The starting design was a 70-residue minibinder against an RNase A-like domain-containing protein from Pantoea.

Target sequence, possibly one domain of the protein: MAPLWRLQATRTVRVAAVRSGRINLAVHEALAGSTGGHTLERHIGKTAEELVARLERRPSLYATSSFRTVNEAEQLISRVIRDNSHQIEMWVKHLPPGMNAKMELERIFATQTGIMIRRGSPDVIRCYRVRLVLRFEQWHGKLYFILTAFPKA

Starting binder: SLEDYEDFEDVSSEAFTKVINDFFDAFDKRMASSSSSSEKKELKEIEEDFMDAIEDNNYRRMLKLLRKAQ

In silico complex, binder last:
Amino acid sequence: MAPLWRLQATRTVRVAAVRSGRINLAVHEALAGSTGGHTLERHIGKTAEELVARLERRPSLYATSSFRTVNEAEQLISRVIRDNSHQIEMWVKHLPPGMNAKMELERIFATQTGIMIRRGSPDVIRCYRVRLVLRFEQWHGKLYFILTAFPKA
Amino acid sequence: SLEDYEDFEDVSSEAFTKVINDFFDAFDKRMASSSSSSEKKELKEIEEDFMDAIEDNNYRRMLKLLRKAQ
């Protein structure tokens, strides 16, 4: 097992790099490789018609959503990460041996975060939440990257 | 189906996190070891389904898809 101080130092540095309140989705998703990084493709700038089309292509999907712009998504995601930075650090420090970890975070906002469409309904639903799934990847030089993020009602 | 859609409020954050981790560990291993383009395509379709299940917060479907990836 690597010394605790070495693991802690590595994790703290990468979390601190995100704490400045700015993330870059393109960078985070490029680091995901084949395993994820789906926010840009699926959840940015989609019209209601595009969301309906996605539901038609994906029969098992009940609902889908989109942020308005990449800049808004990055700001909202950065707020979720910053507000939970202590929880993220504690979670990473207590990872079981041999486990890569994912963390799900959710935050309610006072302003609209995006739109959502549900299967079987034409209604465009205003979203006020953001759900974020982080993936921990020690050997990619970062503690985590964004596996996916999307607004929720 | 309604069963595949249901959000399990009893599902802990740790349980949800574990299924996601197990899926991508299995997926990564099979993608790296596969020499078949048709198997890789099938695995990518399973991964897309898994991301949909995350989006719907559908723990039961995530478990089914984990089994397919293993």
């Amino acid at each position: 097992m690597a010394p605790l101080w070495r693991l802690q130092a590595t994790r703290t540095v990468r979390v601190a790099a995100v704490r400045s309140g700015r993330i870059n989705l393109a960078v985070h998703e490029a680091l995901a490789g084949s395993t994820g990084g789906h926010t840009l493709e699926r959840h940015i700038g989609k019209t209601a018609e595009e969301l309906v089309a996605r539901l038609e292509r994906r029969p098992s999907l009940y609902a889908t959503s989109s942020f308005r712009t990449v800049n808004e998504a990055e700001q909202l995601i950065s707020r979720v990460i910053r507000d939970n930075s202590h929880q993220i650090e504690m979670w990473v420090k207590h990872l079981p041996p041999g486990m890569n970890a994912k963390m799900e975070l959710e935050r309610i906002f006072a302003t609209q975060t995006g739109i959502m469409i549900r299967r079987g309904s034409p209604d465009v639903i205003r979203c006020y939440r953001v759900r974020l799934v982080l993936r921990f990847e020690q050997w990619h030089g970062k503690l985590y990257f964004i596996l996916t993020a999307f607004p929720k009602a | 189906s309604l069963e595949d859609y249901e959000d399990f409020e009893d599902v802990s954050s740790e349980a949800f996190t574990k299924v996601i981790n197990d899926f991508f560990d299995a997926f990564d291993k099979r993608m790296a070891s596969s020499s078949s383009s048709s198997e890789k395509k099938e695995l990518k379709e399973i991964e897309e389904d898994f991301m949909d299940a995350i989006e719907d917060n559908n723990y039961r479907r995530m478990l089914k898809l984990l089994r397919k990836a293993q």

All structures and binding effects described here were predicted by a model, and none is an experimental result.

The binder sat on the target mainly through its first two helices. In helix 1, Thr17, Ile20, Asn21 and Phe24 gathered around target Lys102. In helix 2, Glu48, Asp49, Asp52 and Glu55 paired with target Arg54 or Arg58, while Met51 lay against target Leu147. Each round made substitutions in the incumbent, the best binder so far. Residues belong to the binder unless marked as the target's.

## Round 1: positions 27 and 55

Phe27 to Arg came with Glu55 to Leu. Phe27 had grazed target Ser34, whereas Glu55 had a salt bridge to target Arg54 and hydrogen bonds to target His43 and Thr64. The pair was predicted to weaken binding. The variant could not be placed reliably, perhaps because leucine cannot make those polar bonds, though Arg27 may have contributed.

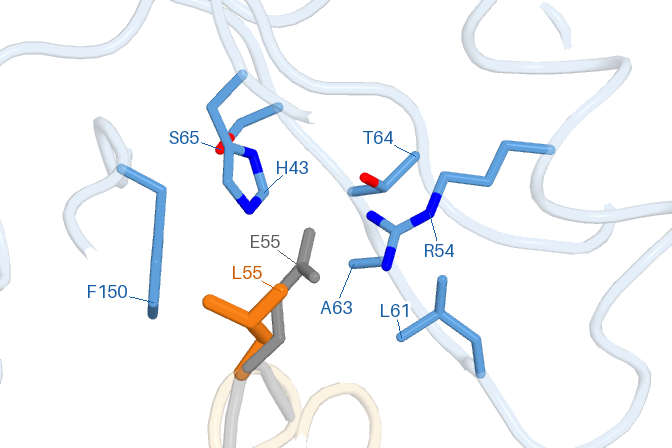
Glu55 to Leu, overlaid on the earlier pose, with the old side chain gray, the new one orange and target residues, including His43, Arg54 and Thr64, blue. Throughout, dashed lines are the polar contacts of just the one model drawn; the text counts only contacts that most of the models share.

## Round 2: position 16

Phe16 to Arg replaced a helix 1 ring that only brushed target Glu104. The modelled interaction got much stronger, and the variant became the incumbent. Arg16 formed a salt bridge with target Glu104, which apparently outweighed the like charge of nearby target Arg131.

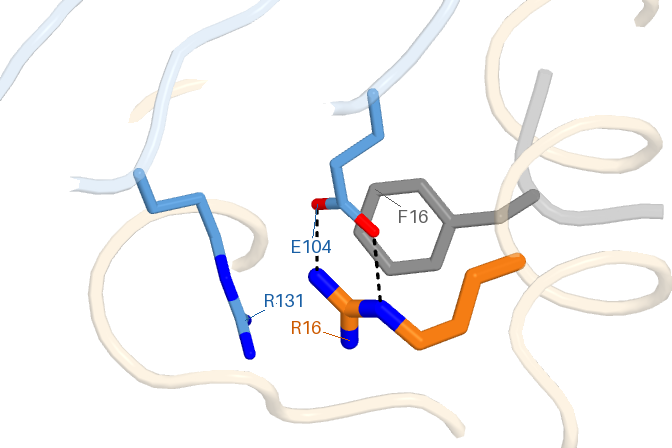
Phe16 to Arg beside target Glu104 and Arg131.

## Round 3: position 55

Glu55 to Asp shortened a side chain that bonded to target Arg54 and Thr64 and rested against target His43, Leu61 and Phe150. This was a far poorer predicted binder. Asp55 bonded to target Arg42, His43 and Arg54, but the binder shifted, losing that packing and the bond to target Thr64. Reach probably mattered as well as charge.

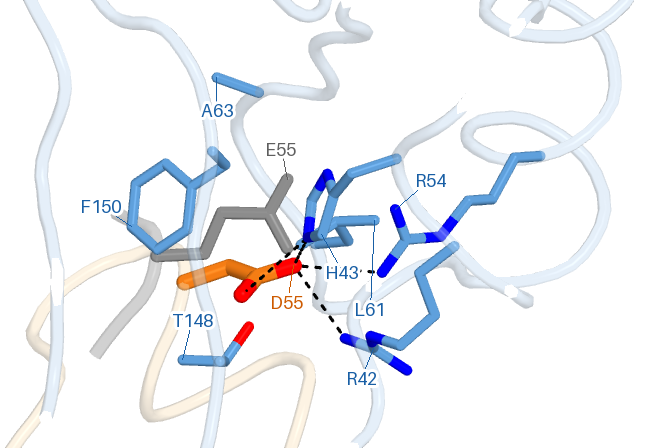
Glu55 to Asp among target Arg42, His43, Arg54 and Phe150.

## Round 4: positions 5 and 48

Tyr5 to Thr and Glu48 to Pro altered a loop residue lying on target Tyr62 and a helix 2 residue paired with target Arg42. Predicted binding weakened. Thr5 held no lasting contact, and Pro48 scarcely reached target Arg58. Lost contacts or proline's disruption of the helix could have been responsible.

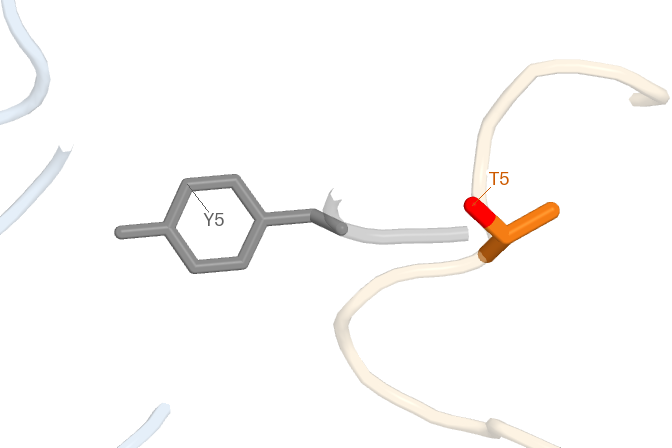
Tyr5 to Thr, with the old binder overlaid on the new pose and no target residue close enough to draw.

## Round 5: positions 16 and 21

Arg16 to Trp was combined with Asn21 to Val. Arg16 had paired with target Glu104, and Asn21 had hydrogen-bonded to the backbone of target Lys102. Together they were predicted to weaken binding greatly. The binder moved, with Trp16 just brushing target Glu104 and Val21 target Asn100. Both polar links had plausibly helped position helix 1.

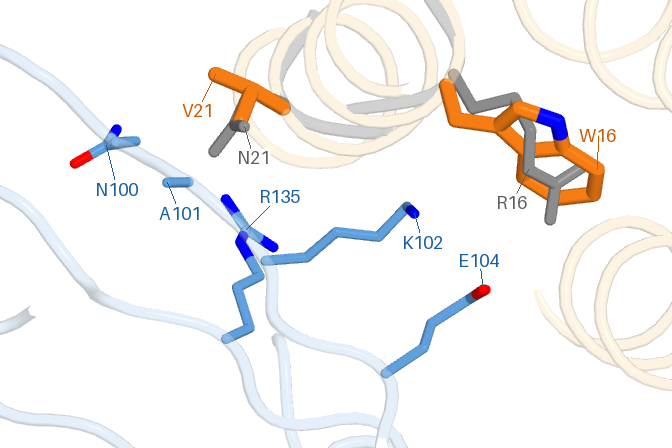
Arg16 to Trp and Asn21 to Val near target Asn100, Lys102 and Glu104, with the old binder overlaid on the new pose.

## Round 6: positions 8 and 56

Phe8 to Asp changed a loop residue with no stable target contact, and Asp56 to Ser changed one bonded to the backbone of target Tyr62 and Ala63. The result was a better predicted binder, and both substitutions were kept. Ser56 preserved those hydrogen bonds. Asp8 found no partner, but neighbouring Asp7 gained salt bridges to target Arg118 and Lys152. Either substitution might have helped the loop settle there.

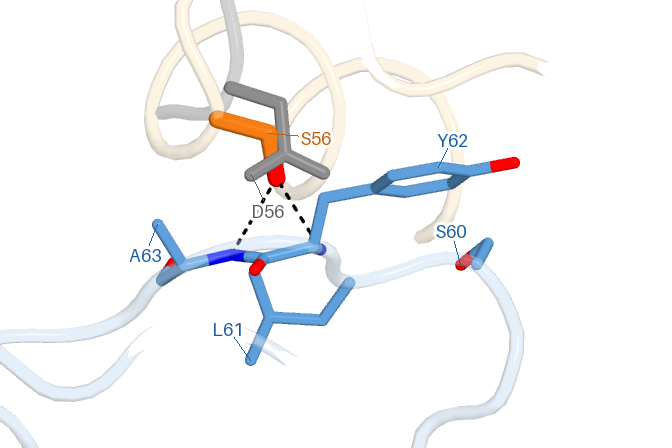
Asp56 to Ser beside target Leu61, Tyr62 and Ala63.

## Round 7: position 13

Ser13 to Gln lengthened a helix 1 residue at the edge of target Glu104. Predicted binding was essentially unchanged, and the incumbent stayed. Gln13 lay against that glutamate and bonded to its backbone, but Asp7 lost its salt bridges, possibly cancelling the gain.

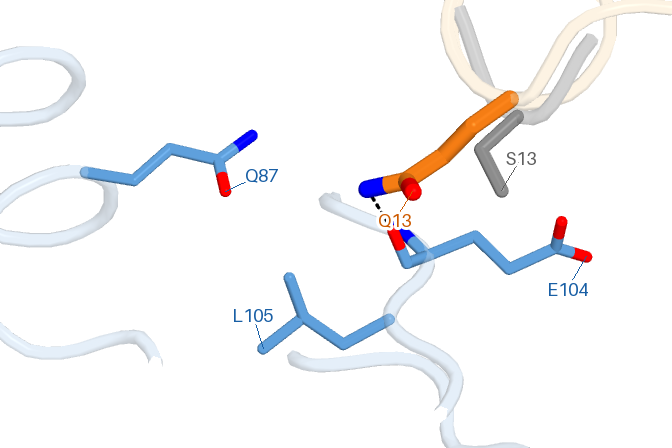
Ser13 to Gln near target Gln87, Glu104 and Leu105.

## Round 8: position 33

Ser33 to Ala affected a helix 1 position without a regular target partner. The modelled interaction held about level, so Ser33 remained. Ala33 made no lasting contact either, the likely reason it mattered little.

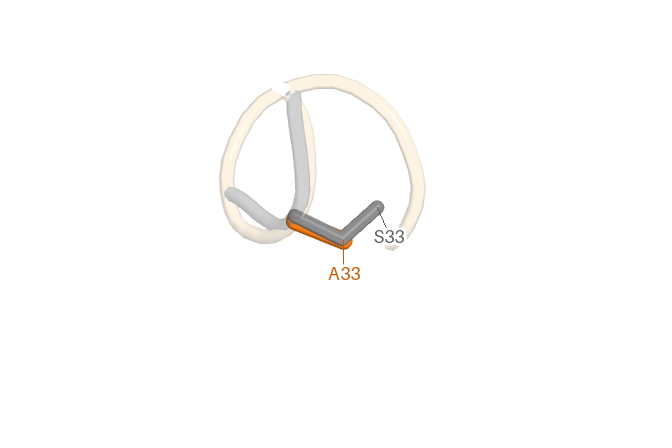
Ser33 to Ala, with no target residue close enough to draw.

## Round 9: positions 13 and 56

Ser13 to Tyr and Ser56 to Tyr enlarged two serines, the first grazing target Glu104 and the second bonded to the backbone of target Tyr62 and Ala63. Predicted binding fell sharply. No dependable pose emerged, so crowding by either ring was only a possible explanation.

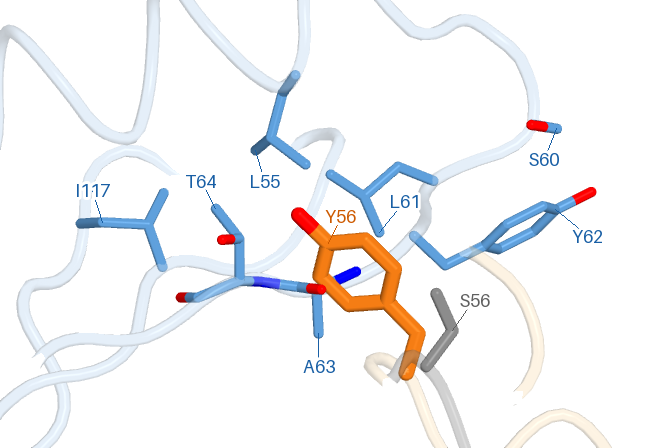
Ser56 to Tyr, overlaid on the earlier pose near target Leu61, Tyr62 and Ala63.

## Round 10: positions 2 and 17

Leu2 to Val accompanied Thr17 to Val. Leu2 had skimmed target Arg119 and Gly120, while Thr17 had hydrogen-bonded to the backbone of target Glu104. The variant was a poorer predicted binder. Val2 lost contact, and Val17 merely leaned on target Glu104. Valine resembles threonine in shape but lacks its hydroxyl, making the missing bond a plausible, though not isolated, cause.

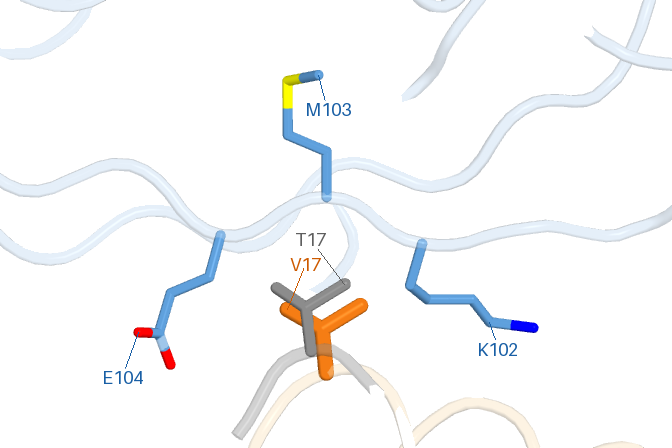
Thr17 to Val beside target Lys102, Met103 and Glu104.

## Round 11: position 56

Ser56 to Leu replaced the hydroxyl bonded to the backbone of target Tyr62 and Ala63. The modelled interaction got far weaker. The binder had no reliable placement, suggesting that this site needed a compact hydrogen-bonding group, as both serine and aspartate had supplied.

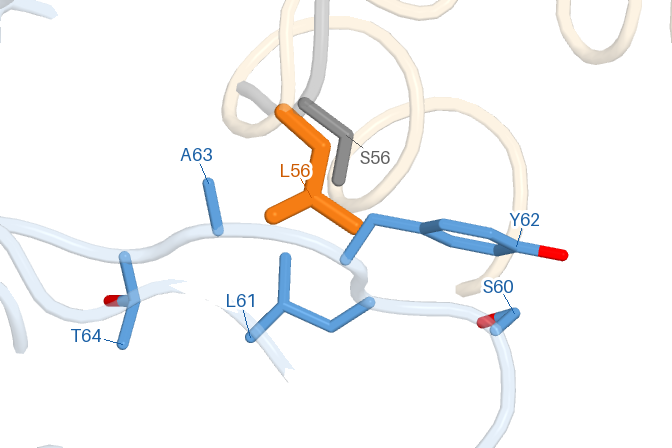
Ser56 to Leu, overlaid on the earlier pose near target Tyr62, Ala63 and Thr64.

## Round 12: position 5

Tyr5 to Pro removed a side chain that touched target Tyr62 and hydrogen-bonded to target Arg118. Predicted binding hardly moved, and the substitution was not kept. Pro5 had no lasting contact and Asp7 lost its salt bridges, so these loop contacts seemed dispensable. That pointed tentatively to Pro48 as the problem in round 4.

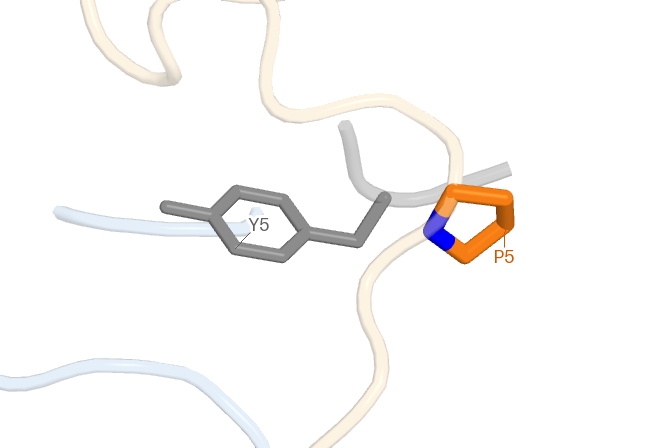
Tyr5 to Pro, with the old binder overlaid on the new pose and no target residue within drawing range.

## Round 13: positions 49 and 57

Asp49 to Ile was paired with Asn57 to Gly. Asp49 had bonded to target Arg58 and Ser60, and Asn57, in the loop after helix 2, to target Arg131. The pair was predicted to strengthen binding and was carried forward. Ile49 rested on target Ser60, while Gly57 barely reached the target. Asp8 gained a salt bridge to target Arg131, and Arg16 one to target Glu106. Glycine may have made room for this rearrangement, but neither substitution was tested alone.

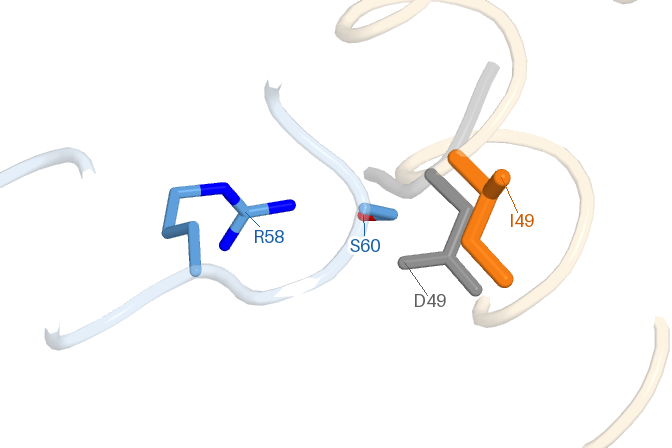
Asp49 to Ile beside target Arg58 and Ser60.

## Round 14: position 2

Leu2 to Glu put an acid where leucine had brushed target Arg119. It gave a comparable predicted binder, leaving the incumbent in place. Glu2 formed no lasting contact, perhaps because the chain end was too mobile.

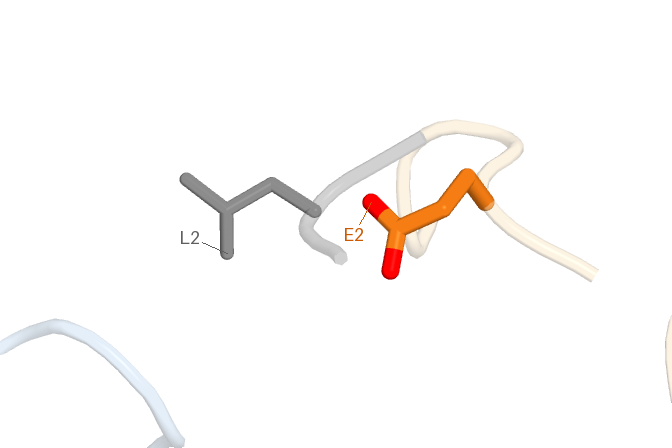
Leu2 to Glu, with the old binder overlaid on the new pose and no target residue near enough to show.

## Round 15: positions 13 and 61

Ser13 to Gln came with Arg61 to Gly. Ser13 by now hydrogen-bonded to target Glu104, and Arg61, in helix 3, grazed target Tyr62. The modelled interaction stayed much the same, and neither was adopted. Gln13 bonded to the backbone of target Glu104, probably an even trade, while Gly61 sat clear of the target.

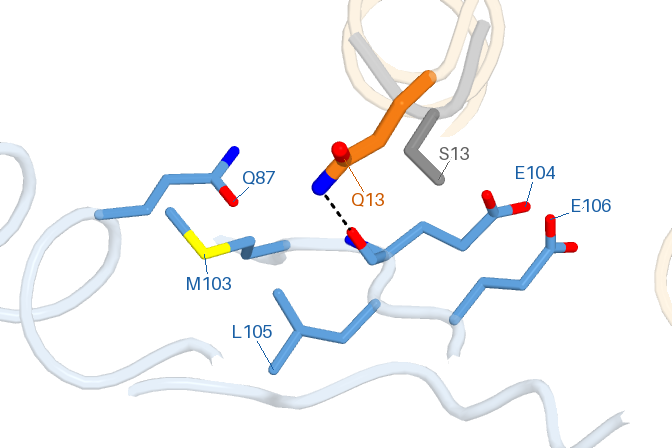
Ser13 to Gln near target Gln87, Glu104 and Glu106.

## Round 16: positions 20 and 56

Ile20 to Val trimmed a residue lying on target Lys102 and Glu104, and Ser56 to Tyr enlarged the backbone partner of target Tyr62 and Ala63. A much poorer predicted binder resulted. Val20 retained only target Lys102. Tyr56 lay against target Met116, Phe150 and others and bonded to target Ser65 and Pro151, but lost serine's backbone bonds. As in round 11, that loss probably mattered, although Val20 may have shared the cost.

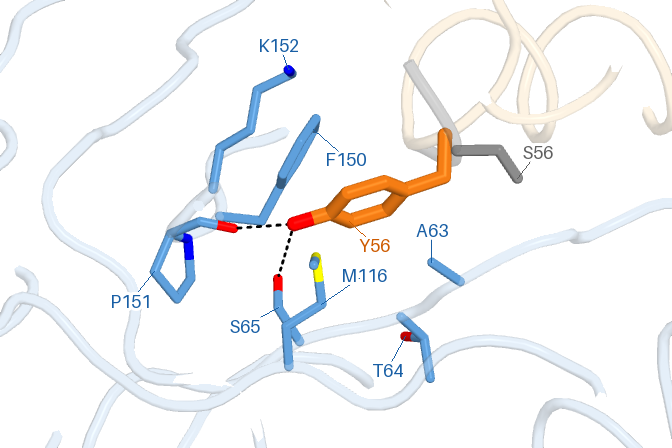
Ser56 to Tyr among target Ser65, Met116, Phe150 and Pro151.

## Round 17: positions 24 and 52

Phe24 to Leu was tried with Asp52 to His. Phe24 had rested on target Lys102, while Asp52 had bonded to target Arg58 and Ser60. The combination was predicted to weaken binding severely. No pose could be trusted. Losing the acid opposite target Arg58 was a plausible cause, inseparable here from losing the phenyl ring.

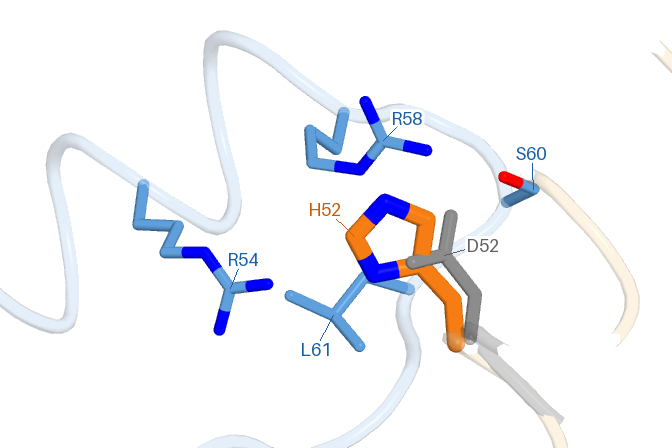
Asp52 to His, overlaid on the earlier pose near target Arg54, Arg58 and Ser60.

## Round 18: positions 61 and 65

Arg61 to Gly and Leu65 to Ala shortened helix 3 side chains, the first skimming target Tyr62 and the second lacking a steady partner. Predicted binding was about the same, and the incumbent stood. Neither new residue engaged the target, consistent with a peripheral role for this helix.

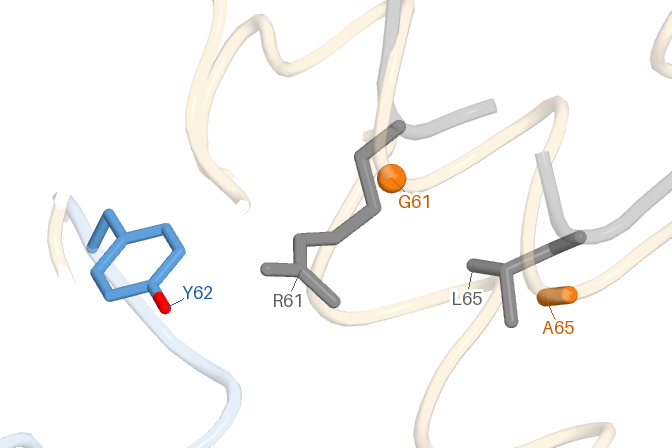
Arg61 to Gly and Leu65 to Ala, with target Tyr62.

## The resulting design and the target's preferences

The best design came from round 13 and was a far better predicted binder than the start, with a confidently modelled interface. It carried Phe8 to Asp, Phe16 to Arg, Asp49 to Ile, Asp56 to Ser and Asn57 to Gly.

Final binder: SLEDYEDDEDVSSEARTKVINDFFDAFDKRMASSSSSSEKKELKEIEEIFMDAIESGNYRRMLKLLRKAQ

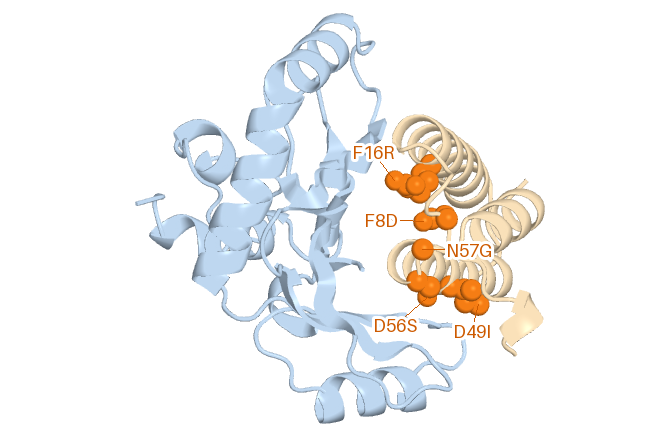
The final complex, with the target pale blue, the binder pale orange and side chains that differ from the start as orange spheres.

On helix 1, the predictions favored arginine at 16, facing target Glu104 and Glu106, the only gain traced to a single substitution. Paired substitutions suggested keeping the hydrogen-bonding Thr17 and Asn21 along the target strand's backbone, and the hydrophobic Ile20 and Phe24 over target Lys102.

On helix 2, they favored glutamate's full length at 55, reaching target Arg54 and Thr64, and a small polar residue at 56 for the backbone of target Tyr62 and Ala63. Less directly, they supported an acid at 52 opposite target Arg58. Asp8 with Ser56, and Ile49 with Gly57, were favored as pairs.

The substitutions tried alone at 2, 5, 13 and 33 made little predicted difference. The predictions argued against bulk at 56, a shorter acid at 55, and probably proline within helix 2 or nonpolar replacements for side chains bonded to the target's backbone.